# Molecular recognition of a Deinococcus antioxidant-family protein by a minibinder

The target is a Deinococcus protein of the alkyl hydroperoxide reductase/thiol-specific antioxidant/Mal allergen family.

Target sequence: MLSTLVALTALQVAPPLRVRDDAGRARLVKPTTRPLLLSFWATWCPPCREELPRLAEAARGGRVQVLAVNYGESPAQVRAYLKRAGLGALPVAFAGPAELNAWPLPGLPASALVDTRGALKAVQYGPLGAAQLKRWLDALPR

Its site consists mostly of loop residues: Trp44, the stretch from Pro104 to Leu108, Gly126 and Pro127. Strands contribute Tyr71 and Tyr125, and a helix supplies Pro47. The binder is a helical miniprotein of 63 residues.

Starting binder: SIELDIEILVEFVKLALKNKENGEKIMKELYRLVKKSGDKELIKEFAFFYEFYKHEMKKEKEQ

Folding the sequences together gives this model.
């Protein structure tokens, strides 16, 4: 009962998410004119790294806004990694445990889909496979 | 039943991450329960949680 009630209320409103840009400036992640696909990752997380090209492709597809939230690493380290991987255009932001207080993570990778009204539509703990991502995208309004 | 197990597992992993004194004991007990379940997907999910737990505990030790 409690798990069911919590899941229903959690799926209605996404928790607030604070992040930092490359310069360390804080901002609140807000819904956009398109649904928001959040991905939590780190360079030391191999399955996270394996997902990044799919996220970049989703960002180019225009159905969602993508934000790859790096967990606890410096912007310089992350940007150097992304450049070497050919992913320099991937939208990223930075957050550690303090910023993620309302988004406690049990592990990496983790992904979430937030609609334009701020509702949390889906969450995946562990790798988000291509089939699951396709199902998430196909369920969005055209 | 499996979806309920993952949701419960997630909550206990979060508890282990916050409990410096007993976190490792919690994770070892969770592993035992996950293995006993025989659920291949739950075992895979727990492996990702355990890798994250180890990384977080190593970071705290170095601080």
């Amino acid at each position: 009962m409690l798990s069911t009630l919590v899941a229903l209320t959690a799926l209605q409103v996404a928790p607030p998410l604070r992040v930092r840009d490359d310069a360390g400036r804080a901002r609140l992640v807000k819904p956009t004119t398109r649904p928001l696909l959040l991905s939590f990752w780190a360079t030391w997380c191999p399955p996270c790294r394996e997902e990044l090209p799919r996220l970049a492709e989703a960002a180019r597809g225009g159905r969602v806004q993508v934000l790859a939230v790096n967990y606890g690493e410096s912007p310089a380290q992350v940007r150097a990694y992304l450049k070497r991987a050919g992913l320099g255009a991937l939208p990223v932001a930075f957050a550690g445990p303090a910023e993620l207080n309302a988004w406690p993570l049990p592990g990496l990778p983790a992904s979430a889909l937030v609609d334009t009204r701020g509702a949390l539509k889906a969450v995946q703990y562990g790798p988000l496979g291509a089939a699951q991502l396709k199902r998430w995208l196909d369920a969005l309004p055209r | 039943s499996i979806e309920l197990d993952i949701e419960i597992l997630v909550e206990f992993v979060k508890l282990a991450l916050k409990n410096k004194e007993n976190g490792e004991k919690i994770m070892k007990e969770l592993y035992r329960l996950v293995k006993k379940s025989g659920d291949k997907e739950l075992i895979k999910e727990f492996a990702f949680f355990y890798e994250f737990y180890k990384h977080e505990m190593k970071k705290e030790k170095e601080q």

All structures and binding effects described here are predicted by computation, and none comes from an experiment. Each mutant carries substitutions in the binder and is compared with its parent, the best design up to that point.

## Binder helices 1 and 3

The first mutant combines V13M in helix 1 with F49R in helix 3. The starting design cannot be placed reliably on the target, so what any of its residues touches is unknown. The mutant is a poorer predicted binder. It also lacks a dependable pose, leaving no contacts to explain the loss.

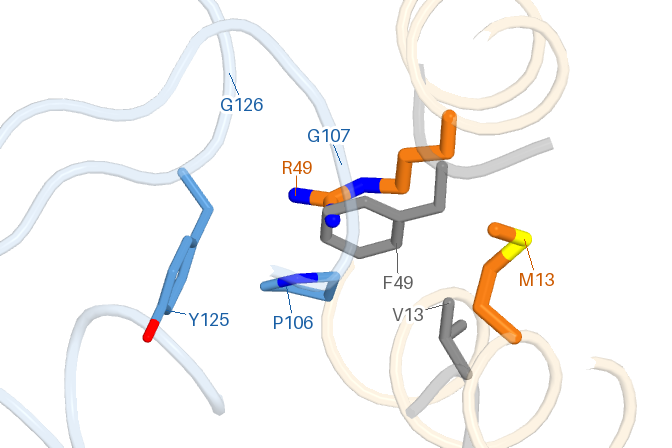
F49R and V13M near target Pro106, Gly107, Tyr125 and Gly126, with old side chains gray, new ones orange and target residues blue. Only one of the repeated predictions is pictured each time, with dashes for its possible hydrogen bonds; a bond that most other predictions lack is treated as absent in the text.

F49I alone exchanges the aromatic ring for a branched aliphatic group. It scores below the parent. Its placement is uncertain, but the result suggests that hydrophobicity is not all that matters at binder position 49.

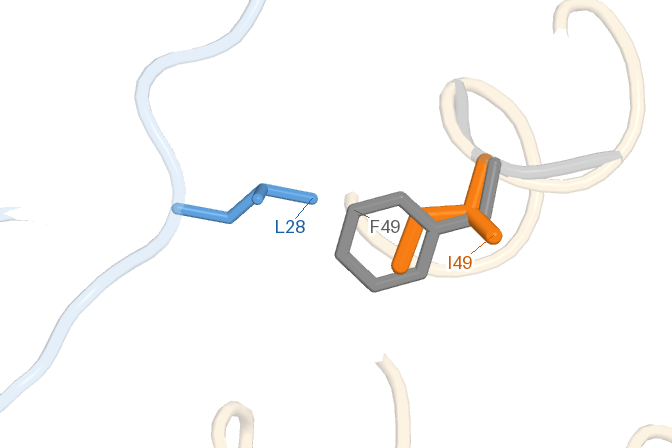
F49I with target Leu28, the old binder superimposed on the new pose.

L17T and F48A shrink a hydrophobic side chain in each of the two helices. The pair is predicted to be harmful. Lost nonpolar surface is a possible cause, though no trustworthy pose confirms it.

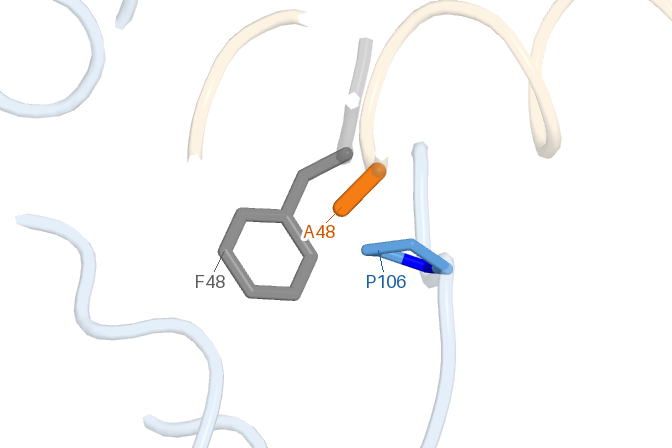
F48A with target Pro106, the old binder overlaid on the new pose.

F49L and K59L put two leucines into helix 3. This mutant underperforms in silico. Its binding mode is unresolved, and neither substitution can be singled out.

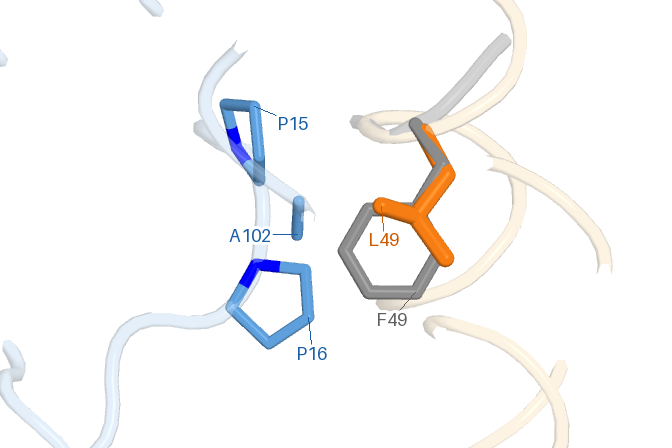
F49L with target Pro15, Pro16 and Ala102, the old binder laid over the new pose.

K14R keeps a positive charge in helix 1, while H55F replaces a polar ring in helix 3 with a nonpolar one. Together they score below the parent, with no reliable contacts to show why.

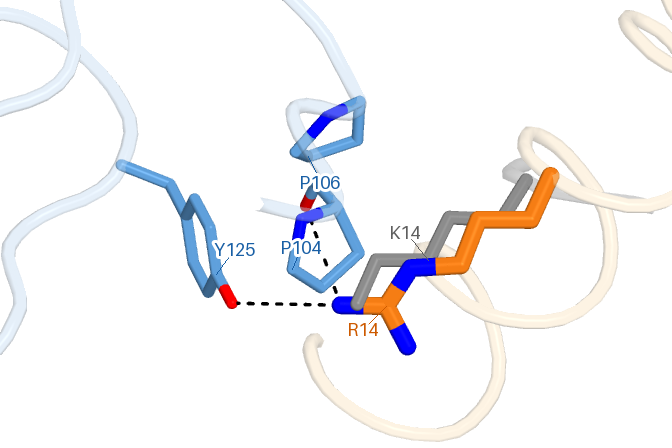
K14R near target Pro104, Pro106 and Tyr125.

F49H and F52Y make two rings of helix 3 more polar. The result is a poorer predicted binder, still without a settled pose. Polar groups are costlier to bury, which may contribute.

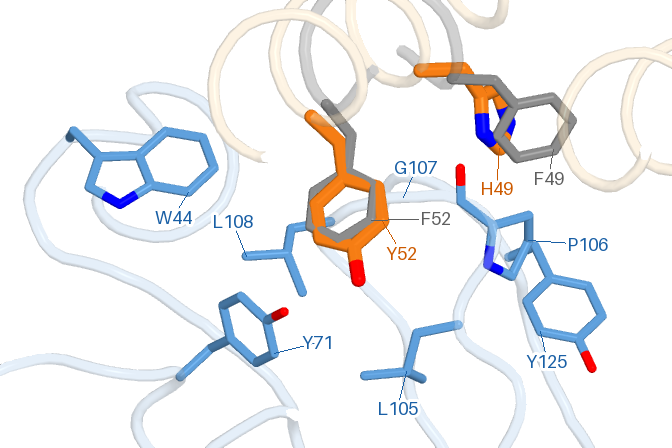
F52Y and F49H with target Trp44, Tyr71, Leu105 to Leu108 and Tyr125.

V10P replaces a valine within helix 1 and is predicted to be harmful. No contacts can be assigned, but proline lacks a backbone amide hydrogen and probably disturbs the helix.

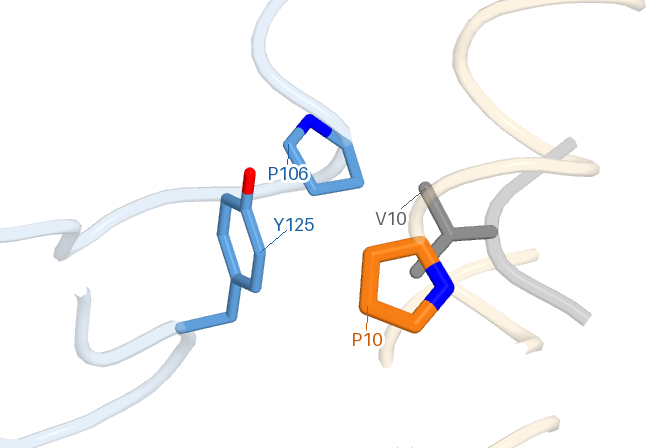
V10P near target Pro106 and Tyr125.

L17Q introduces a polar amide farther along the same helix. It scores about level with the parent and is not retained. With the pose still uncertain, this says little about what the position prefers.

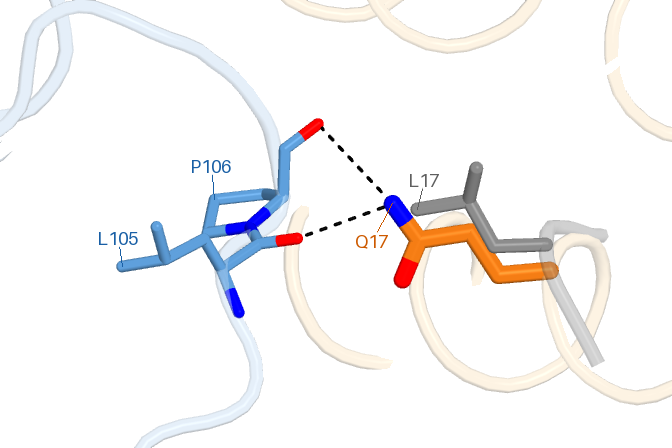
L17Q near target Leu105 and Pro106.

F49Y adds a hydroxyl to a ring in helix 3, and E56R reverses a charge two turns away. The mutant underperforms in silico, for reasons its ill-defined pose cannot reveal. The starting design remains the parent.

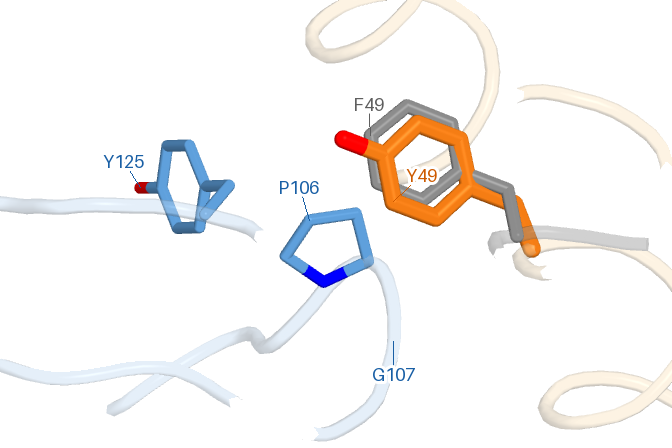
F49Y near target Pro106, Gly107 and Tyr125.

## Around target Tyr125

E45L replaces an acidic residue of helix 3, whose contacts are unknown, with a hydrophobic one. The mutant is a far better predicted binder and becomes the parent. The complex now has a credible pose, in which binder Leu45 rests against target Tyr125. Leucine can probably cover the tyrosine ring without the penalty of stripping water from a carboxylate.

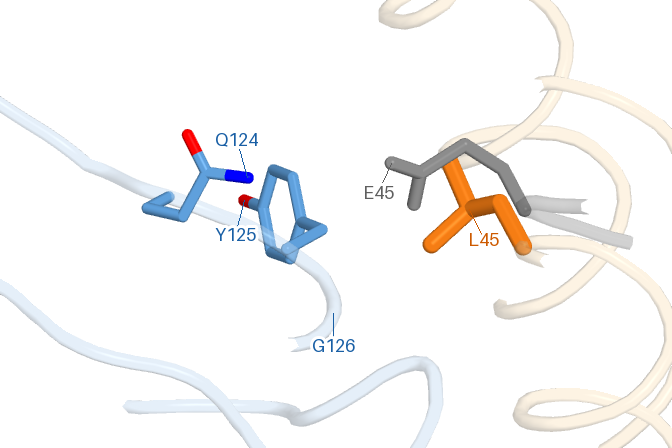
E45L near target Gln124, Tyr125 and Gly126.

F48Y and Y50H alter two rings farther along helix 3. In the parent, binder Phe48 lies against target Pro47 and Pro127, while binder Tyr50 has no consistent partner on the target. The pair is predicted to be helpful, and both are carried forward. The new Tyr48 keeps both proline contacts and adds target Gly126, whereas His50 likewise makes no lasting contact. Aromatic rings pair well with proline, and the wider reach of tyrosine is a plausible cause, although the two substitutions are not tested separately.

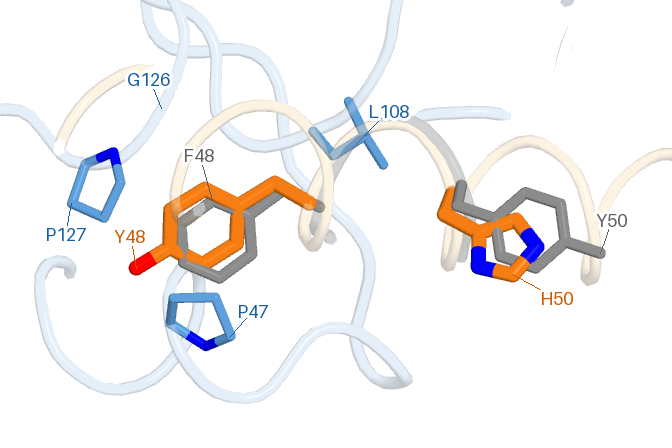
F48Y and Y50H with target Pro47, Leu108, Gly126 and Pro127.

I6L changes a helix 1 residue that only grazes target Tyr125. It is predicted to be harmless but brings no gain, and the parent stays. Leucine brushes the same ring just as lightly, suggesting that branching matters little at this edge of the interface.

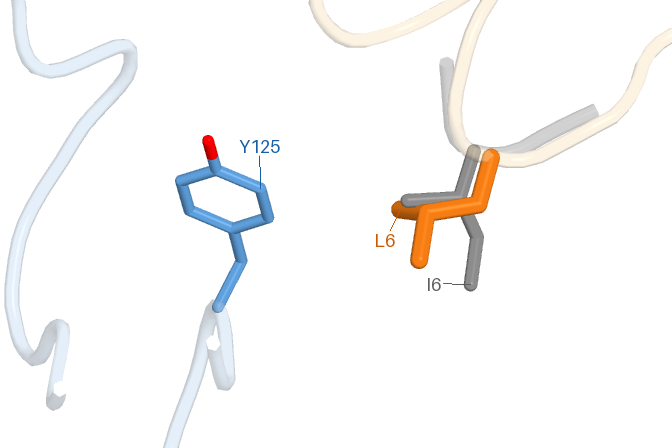
I6L near target Tyr125.

## Along binder helix 3

L45W enlarges the binder residue lying against target Tyr125, and F52M removes a ring that nestles among target Trp44, Tyr71, Pro106, Gly107 and Leu108. The mutant scores far below the parent and can no longer be placed reliably. Tryptophan may be too bulky, or flexible methionine may fill the pocket less well than a flat ring; either or both could account for the loss.

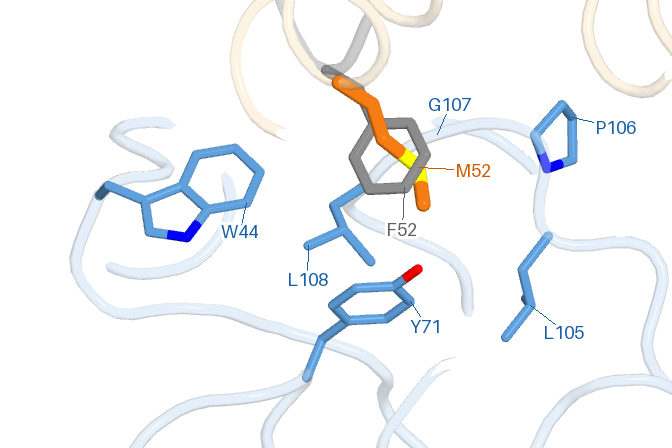
F52M with target Trp44, Tyr71 and Leu105 to Leu108.

L45E and Y48F restore two starting residues, replacing the leucine that meets target Tyr125 and the tyrosine that meets target Pro47, Gly126 and Pro127. This is a far poorer predicted binder, and its pose becomes uncertain. Given the large effect of E45L alone, the returning carboxylate is the likeliest cause. Binder His50, which remains, is evidently insufficient to hold the modelled complex in place.

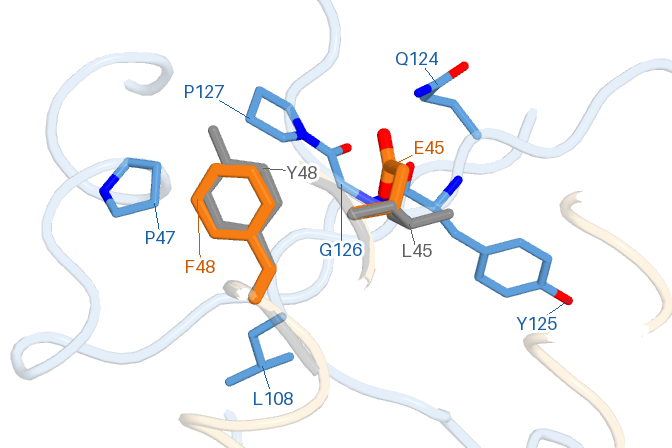
Y48F and L45E with target Pro47, Leu108 and Gln124 to Pro127.

K61R changes a lysine near the binder's C-terminus that has no persistent contact with the target. The mutant scores about the same as the parent and is set aside. Arginine finds no regular partner either, which probably explains the indifference.

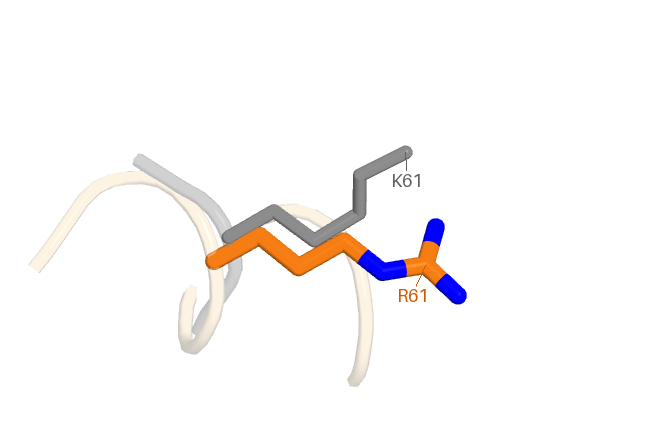
K61R, with no target residue near enough to be drawn.

## The target loop from Pro104 to Pro106

K14R now appears with A47G. In the parent, binder Lys14 leans on target Pro104 and Pro106, while binder Ala47 in helix 3 has no stable target contact. The mutant outperforms the parent in silico and takes its place. Arg14 gives up the Pro106 contact, stays against Pro104, and forms hydrogen bonds to the target's Pro104 backbone and to Tyr125. Gly47 remains unengaged.

Arginine's guanidinium group can donate hydrogen bonds in several directions, making this bridge a reasonable explanation. K14R is never isolated, however, and its earlier pairing with H55F, on a different parent, scores lower. A contribution from A47G cannot be excluded.

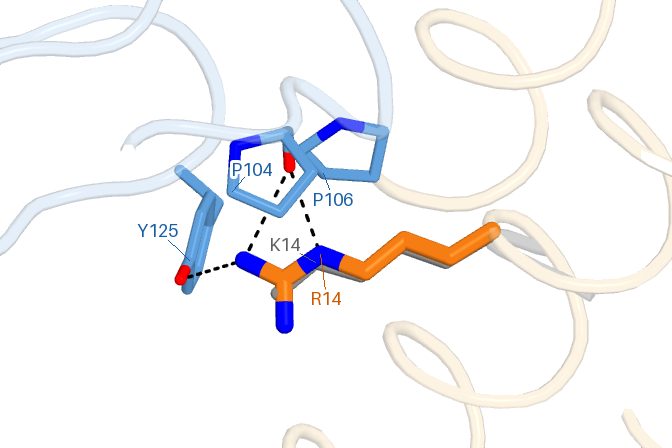
K14R with target Pro104, Pro106 and Tyr125.

I6L and V13A both fall in helix 1, where binder Ile6 skims target Tyr125 and binder Val13 sits against target Pro106. The pair is predicted to be roughly neutral and is not kept. Leu6 retains the light touch, Ala13 scarcely reaches Pro106, and binder Arg14 now settles against that proline. This added contact may offset what the smaller side chain loses.

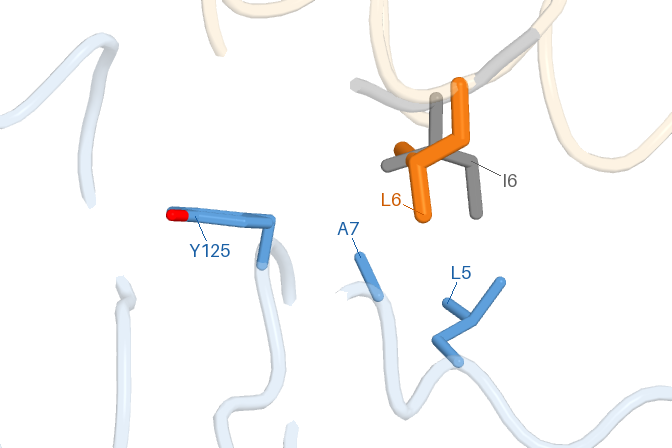
I6L with target Leu5, Ala7 and Tyr125.

## The interface as a whole

The best design carries K14R, E45L, A47G, F48Y and Y50H. It is a far better predicted binder than the starting design, and its interface is modelled with confidence.

Final binder: SIELDIEILVEFVRLALKNKENGEKIMKELYRLVKKSGDKELIKLFGYFHEFYKHEMKKEKEQ

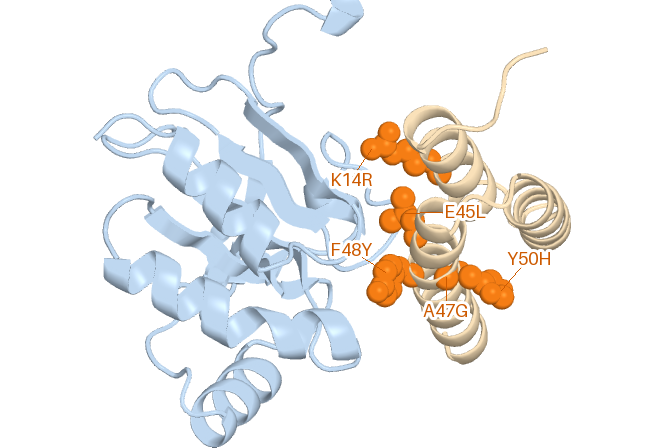
The final complex, with the target pale blue, the binder pale orange and side chains that differ from the start as orange spheres.

The predictions favor a largely hydrophobic, aromatic face on binder helix 3, matched to the target's prolines and aromatic rings. The clearest preference is for leucine over glutamate at position 45, against target Tyr125. Binder Tyr48 covers target Pro47, Gly126 and Pro127; binder Phe49 spans target Pro106, Gly107 and Tyr125; and binder Phe52 fills the pocket beside target Trp44 and Tyr71. Binder His55 and Glu56 hydrogen-bond to those last two residues, respectively, although their individual importance is untested.

On helix 1, the favored design sets nonpolar Val10, Val13 and Leu17 around target Pro106, with Arg14 donating hydrogen bonds to target Pro104 and Tyr125. Conservative substitutions at binder positions 6 and 61 make little predicted difference, and alanine appears tolerated at 13.

The predictions argue against glutamate at binder position 45, proline at 10, and tryptophan at 45 combined with methionine at 52. They also favor keeping Phe49: every mutant that replaces it scores below its parent, though only F49I is tested alone and all those comparisons involve uncertain poses.